Student: The target is the sulfurtransferase TusA from Pseudomonadota: MTPTLELDLTGLKCPLPILRAKKALATLETGQILSVRATDPGAPDDFAAFCRQTGHRLLASGTDNGVFVLVIQHK

The starting nanobody, numbered sequentially along its chain, is: DVQLVESGGGLVQPGGSLRLSCAASGRTDGIDAMGWFRQAPGKEREFIGAIDWDDGFTYYALSEKGRFTISRDNSKNTLYLQMNSLRPEDTAVYYCAAFVDDEYNPFDDYTYWGQGTLVTVSS

The two are predicted to dock like this:
């Protein structure tokens, strides 16, 4: 499924990736998908924790040529 | 510009508590979030937690063990850090940060830093 919104957060350090993703998710409806690219080493764990805390669903967490790709579905 | 002033640091015994404050002034209407960081001697600056200034969503570093609580008072543009059960390894300079959107380029966030307040945990 193609994401509703794609967000490039490469180069940003904690807490900016989480804060920017939260802002982007607020523009989405239930079930819509945000895809995030990030380079902060803590991003995969941070986004997993963020999804647990908020109730959003982390559909995928992986890498593409050293860049983390996080796919989040709005609750 | 945003000015940040931390206060409340000092010497405290292990097991003690301390409440830090960070007052924001200047052009504060663009603040998206505020947060706390610390830097112990010889270590890199470490994220503690942040709070979304619009809705109060609070986010803590994964290493945080639940001894610290971030809160805010919007009417005073003030961020707080309540630190409980303090240990010698919590000794550090604690920094407040404000994260602000650029009015003319909303994709360029600016981070403003306070000068820091020293917390020393020692017998």
């Amino acid at each position: 499924m193609t994401p509703t919104l794609e967000l490039d957060l490469t180069g940003l350090k904690c807490p900016l990736p989480i804060l920017r993703a939260k802002k982007a998710l607020a523009t989405l409806e239930t079930g819509q998908i945000l895809s995030v690219r990030a380079t902060d080493p803590g991003a995969p764990d941070d986004f997993a924790a963020f999804c647990r805390q908020t109730g959003h669903r982390l559909l995928a967490s992986g890498t593409d040529n050293g860049v983390f790709v996080l796919v989040i579905q709005h609750k | 510009d945003v000015q940040l002033v931390e206060s409340g640091g000092g010497l405290v015994q292990p097991g003690g508590s301390l409440r830090l404050s960070c007052a924001a002034s200047g052009r504060t209407d663009g603040i998206d979030a505020m947060g706390w960081f610390r830097q112990a001697p010889g270590k890199e600056r470490e994220f503690i937690g942040a709070i979304d200034w619009d809705d109060g969503f609070t986010y803590y570093a994964l290493s945080e063990k639940g001894r610290f609580t971030i809160s805010r008072d919007n009417s005073k543009n003030t961020l707080y850090l309540q630190m409980n059960s303090l240990r010698p390894e919590d000794t550090a300079v604690y920094y407040c940060a404000a994260f602000v959107d650029d009015e003319y380029n909303p994709f360029d966030d600016y981070t403003y830093w306070g000068q820091g307040t020293l917390v020393t945990v020692s017998s």

Tutor: All structures and effects on binding here are a prediction model's presumably reasonable guesses, not measurements.

Student: The first design makes F57E and Y59V in the binder's CDR2. F57 rests against target K22, F50, Q53 and T54, while Y59 touches target P15 and I18 and hydrogen-bonds to D46. What happens?

Tutor: Predicted affinity falls sharply, and the binder cannot be placed reliably. Losing both rings probably removes much of the packing, though neither edit can be blamed alone.

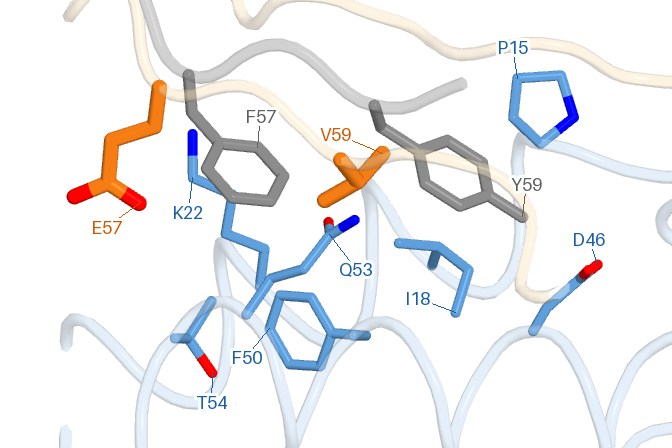
F57E and Y59V, with old side chains gray and new ones orange, beside target P15, I18, K22, D46, F50, Q53 and T54 in blue. Each close-up shows one of several predicted models, with close polar atoms joined by dashes; a bond that most other predictions lack is treated as absent in the text.

Student: What about A50E? This CDR2 alanine sits against target P15.

Tutor: It is predicted to be deleterious. E50 still touches P15, but the binder shifts, its salt bridges rearrange, and its Y59 leaves P15. A long, charged side chain seems to fit poorly against this proline.

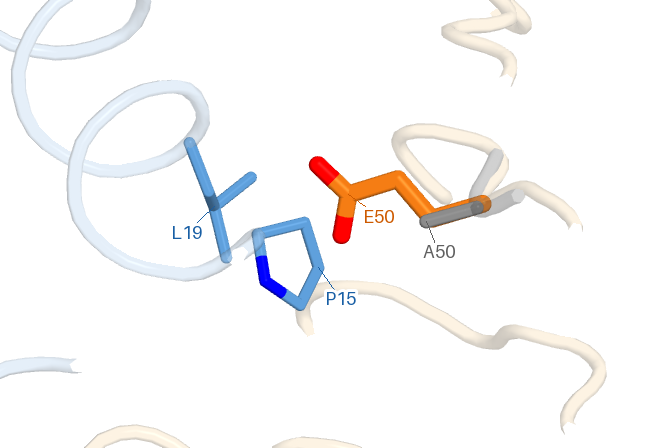
A50E beside target P15 and L19.

Student: And F57S alone, replacing the ring that lies on target K22, F50, Q53 and T54?

Tutor: Predicted affinity falls. Serine makes no lasting contact, and binder Y59 loses target P15, although binder F107 gains a backbone hydrogen bond to target R20. Serine is probably too small and polar to cover this patch.

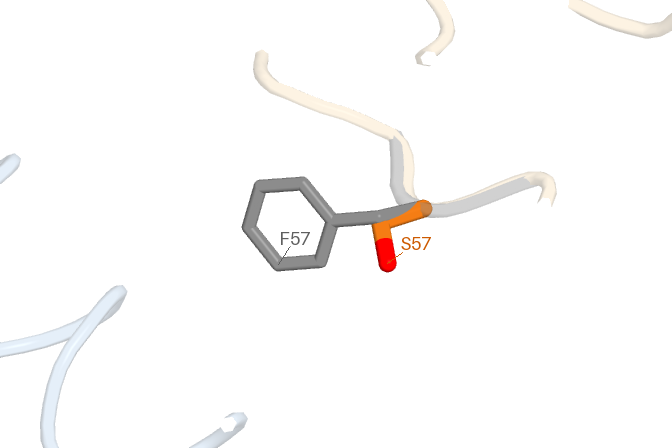
F57S, with the parent binder laid onto the new pose.

Student: Next come D32T, Y59R and F99M together. D32 in CDR1 forms a salt bridge with target K23, Y59 meets target P15, I18 and D46, and F99 in CDR3 covers target P15, L16 and L19.

Tutor: The combination is predicted to be strongly deleterious, leaving no dependable pose. Disturbed packing around target P15 is plausible, but the edits' effects cannot be separated.

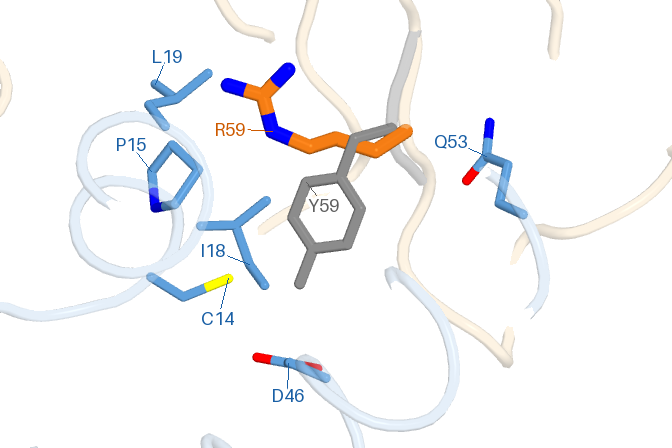
Y59R, laid onto the parent's pose, with target C14, P15, I18, L19, D46 and Q53.

Student: How does D109H fare? That CDR3 aspartate lies against target R20 and pairs with its charge.

Tutor: Predicted affinity holds about level, so the edit is not kept. H109 touches target L16 instead, perhaps offsetting the lost salt bridge.

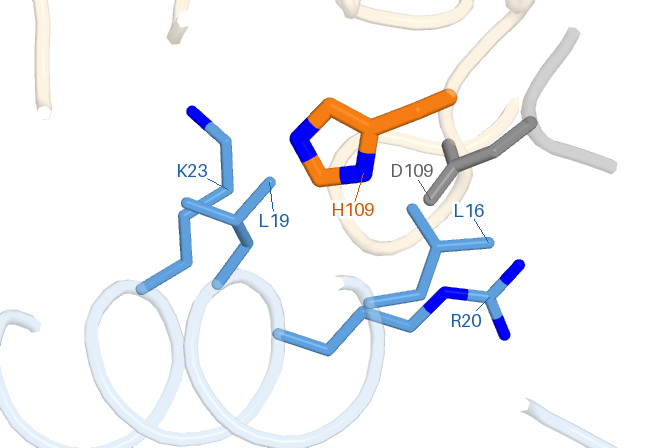
D109H with target L16, L19, R20 and K23.

Student: What of F107T, at a CDR3 position with no stable contact to the target?

Tutor: It is predicted to be neutral, and F107 stays. Threonine only grazes target R20, so little seems gained or lost.

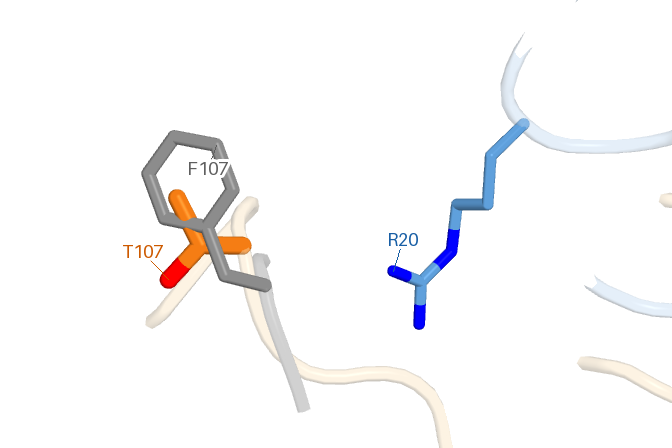
F107T near target R20.

Student: D52M replaces a CDR2 aspartate that leans on target K22 and forms a salt bridge with it. What follows?

Tutor: Predicted affinity is essentially unchanged. Methionine lies against target I18, L19 and K22, and this nonpolar contact may compensate for the charge pair. The parent sequence is still the starting one.

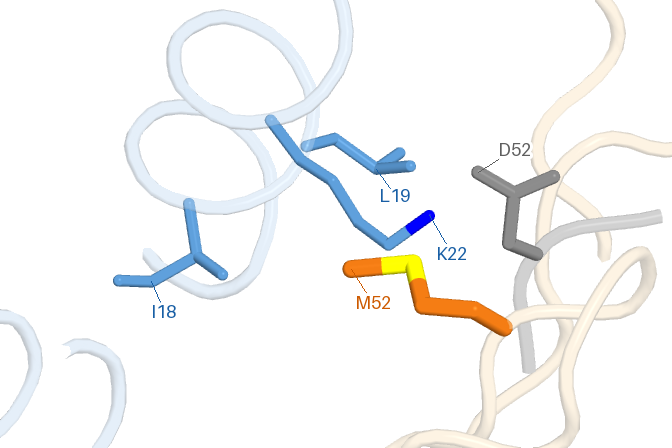
D52M with target I18, L19 and K22.

Student: And D32Y, at the aspartate paired with target K23?

Tutor: Predicted affinity rises, and this design becomes the parent sequence. Y32 rests on target L19 and K23, and binder L62 gains contact with target D46. The ring probably suits the leucine and the lysine's hydrocarbon stem, burying more surface than aspartate can.

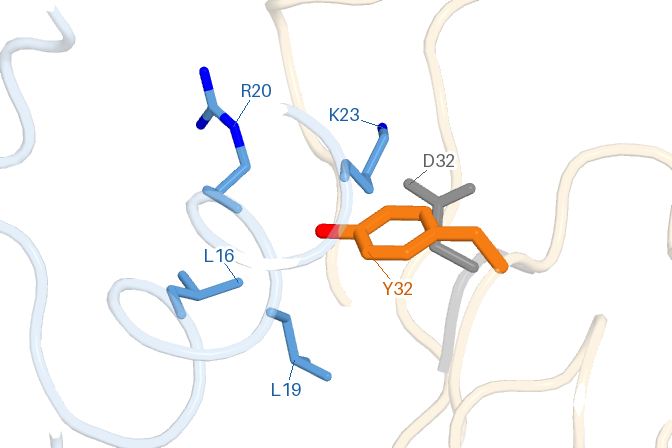
D32Y with target L16, L19, R20 and K23.

Student: On this parent sequence, what does F57E do alone? The phenylalanine still meets target K22, F50, Q53 and T54.

Tutor: The edit is predicted to be deleterious. E57 forms a salt bridge with target K22, binder Y59 trades target P15 for K22 and F50, and binder L62 loses target D46. A charge pair apparently cannot replace the nonpolar packing here.

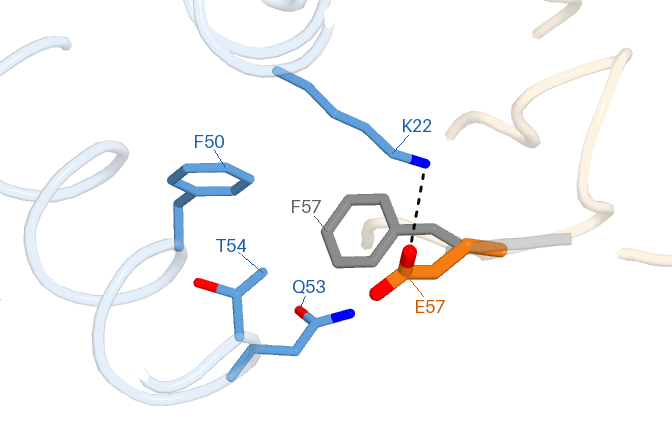
F57E with target K22, F50, Q53 and T54.

Student: In the parent sequence, binder F107 now makes a backbone hydrogen bond to target R20. What about F107H?

Tutor: Predicted affinity barely moves, and the edit is left behind. Histidine holds no persistent contact, suggesting that this bond contributes little here.

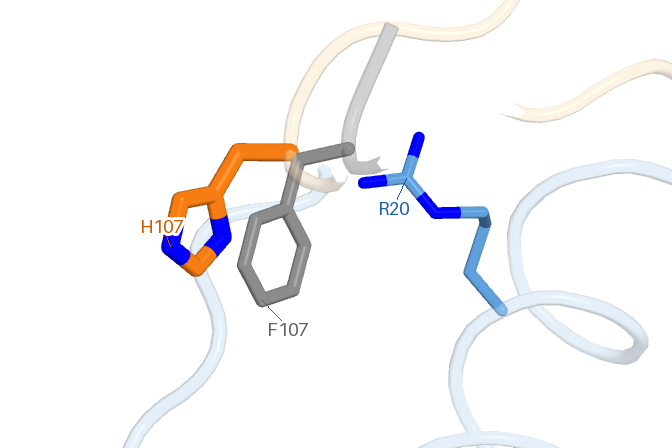
F107H near target R20.

Student: Suppose F57Y and F107W come together, changing the ring on target K22, F50, Q53 and T54 and the residue bonded to target R20?

Tutor: Predicted affinity falls. Y57 keeps those neighbours and adds a hydrogen bond to Q53, while W107 keeps the backbone bond and reaches target L7. These added contacts do not explain the decline, and either edit could be responsible.

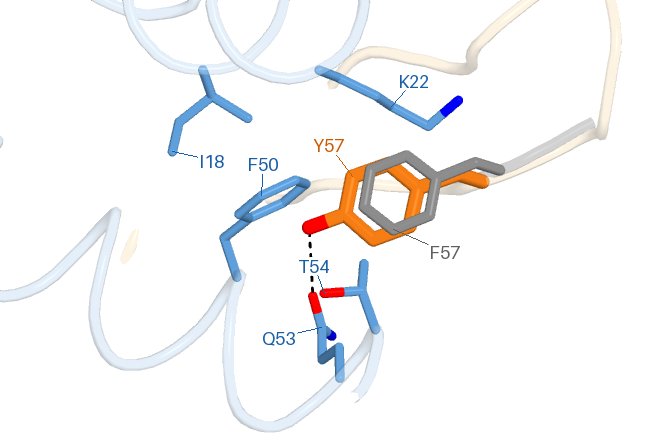
F57Y with target I18, K22, F50, Q53 and T54.

Student: F99Y adds a hydroxyl to the ring covering target P15, L16 and L19. What is the result?

Tutor: It is predicted to be beneficial, and joins D32Y in the parent sequence. Tyrosine covers the same hydrophobic residues, so the contacts leave the gain unexplained.

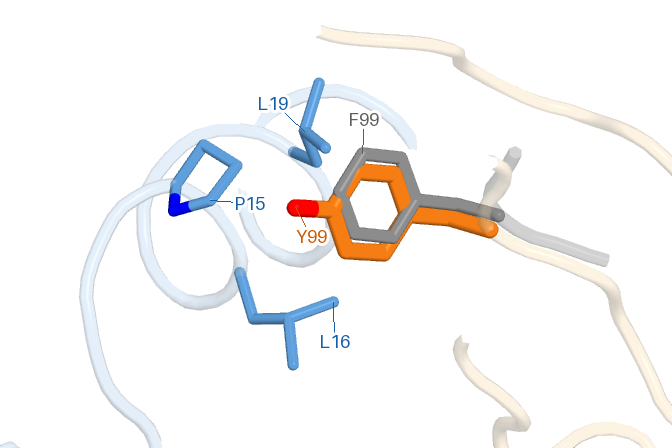
F99Y with target P15, L16 and L19.

Student: What about Y59Q with D109L? Y59 now touches target P15 and I18 and hydrogen-bonds to the P15 backbone, while D109 pairs with target R20.

Tutor: Predicted affinity rises, and both edits are carried forward. Q59 retains I18, and L109 settles against target L16, L19 and K23. Binder F57 also gains target I18, and binder F107 gains target L5 and A24. Leucine plausibly suits the helix's nonpolar face, but neither edit is tested alone.

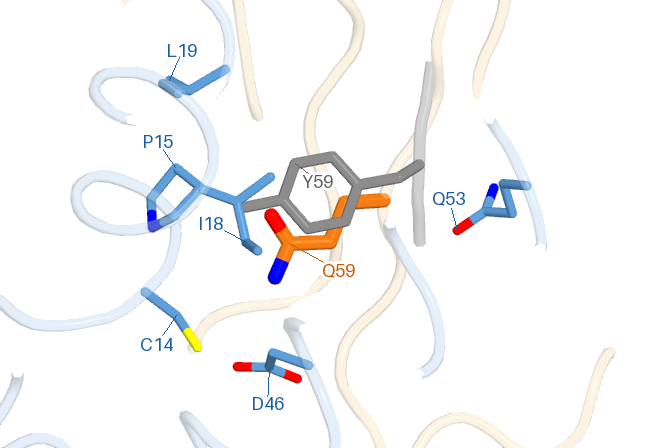
Y59Q with target C14, P15, I18, L19, D46 and Q53.

Student: Another design combines F57L, Y104D and F107L. F57 contacts target I18, K22, F50, Q53 and T54, and Y104 in CDR3 has no regular partner. F107 touches target L5, L7 and A24, with a backbone hydrogen bond to R20.

Tutor: Together they are predicted to be beneficial, and all enter the parent sequence. L57 keeps target K22, F50 and Q53, L107 keeps target A24 and the R20 bond, and D104 stays unengaged. Binder Q59 gains target P15, while binder L62 loses target D46. The leucines may fit more comfortably, but the contacts do not show why the design improves or which edit matters.

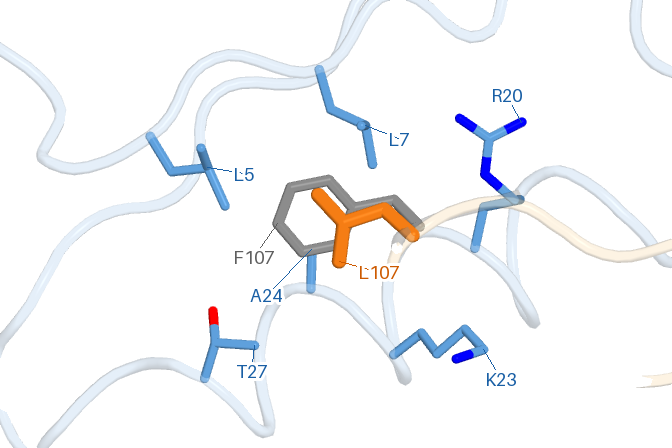
F107L with target L5, L7, R20, K23, A24 and T27.

Student: And Y99V, at the tyrosine over target P15, L16 and L19?

Tutor: Predicted affinity falls steeply, and no trustworthy pose emerges. Short, branched valine probably cannot span the patch that phenylalanine and tyrosine cover.

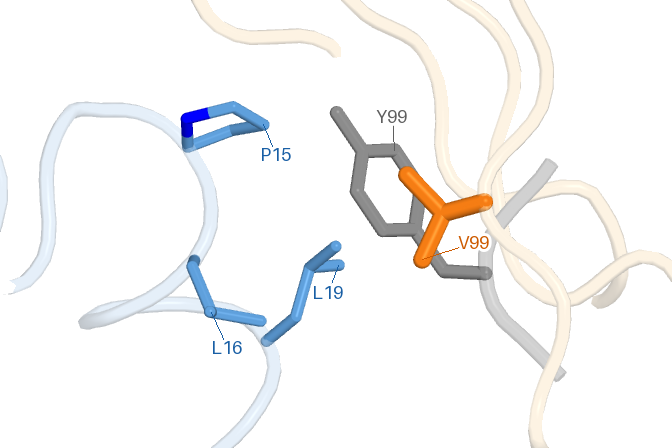
Y99V with target P15, L16 and L19.

Student: What does L109F do? The leucine now sits among target L16, L19, R20 and K23.

Tutor: It is predicted to be highly deleterious. F109 only brushes L16. Binder Y32 loses its hydrogen bond to the target K23 backbone, and binder F37 and L57 lose target P15 and K22, respectively. The ring, larger than leucine or histidine, may be too bulky for this spot.

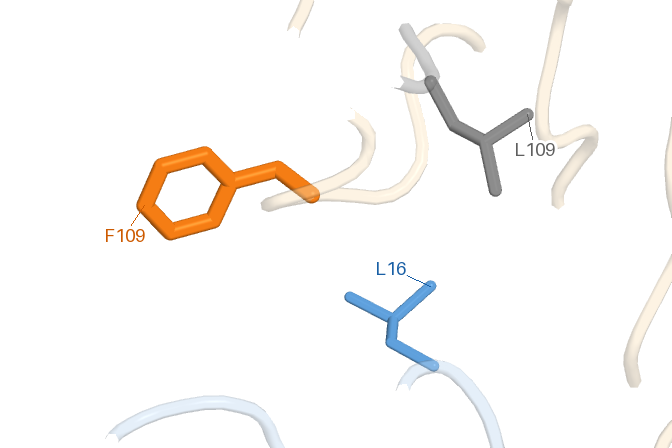
L109F near target L16, with the parent binder laid onto the new pose.

Student: Which design is best overall?

Tutor: The one carrying D32Y, F57L, Y59Q, F99Y, Y104D, F107L and D109L. Its interface is confidently modelled, and its predicted affinity is far above the start's: DVQLVESGGGLVQPGGSLRLSCAASGRTDGIYAMGWFRQAPGKEREFIGAIDWDDGLTQYALSEKGRFTISRDNSKNTLYLQMNSLRPEDTAVYYCAAYVDDEDNPLDLYTYWGQGTLVTVSS

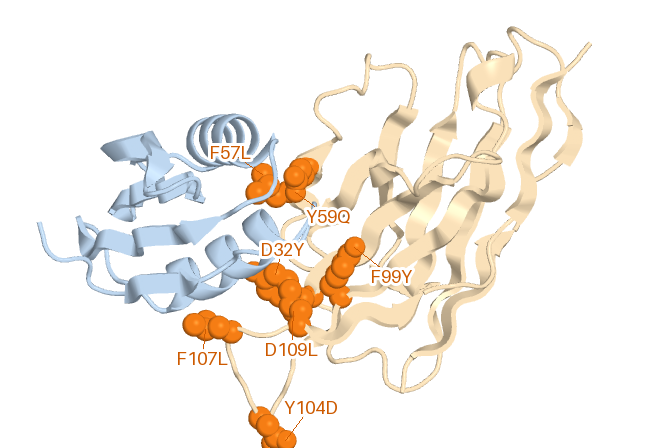
The whole final complex, with the target pale blue, the binder pale orange and side chains that differ from the start as orange spheres.

Student: So what does this target want from a binder?

Tutor: The predictions favor nonpolar cover over target P15, L16, L19 and the stem of K23. On the binder, that means tyrosine at 32, an aromatic ring at 99, preferably tyrosine, and leucine at 109, with small A50 and framework F37 and F47 against the proline. Binder position 57 does best with phenylalanine or leucine against target K22, F50 and Q53. Glutamine serves at 59, though it appears only alongside another edit, and 107 tolerates several side chains.

Around this core, binder D52 and D55 pair with target K22, binder D101 with target K23, and binder D108 with target R20, although methionine does about as well at 52. The predictions argue against glutamate at 50, serine or glutamate at 57, valine at 99 and phenylalanine at 109.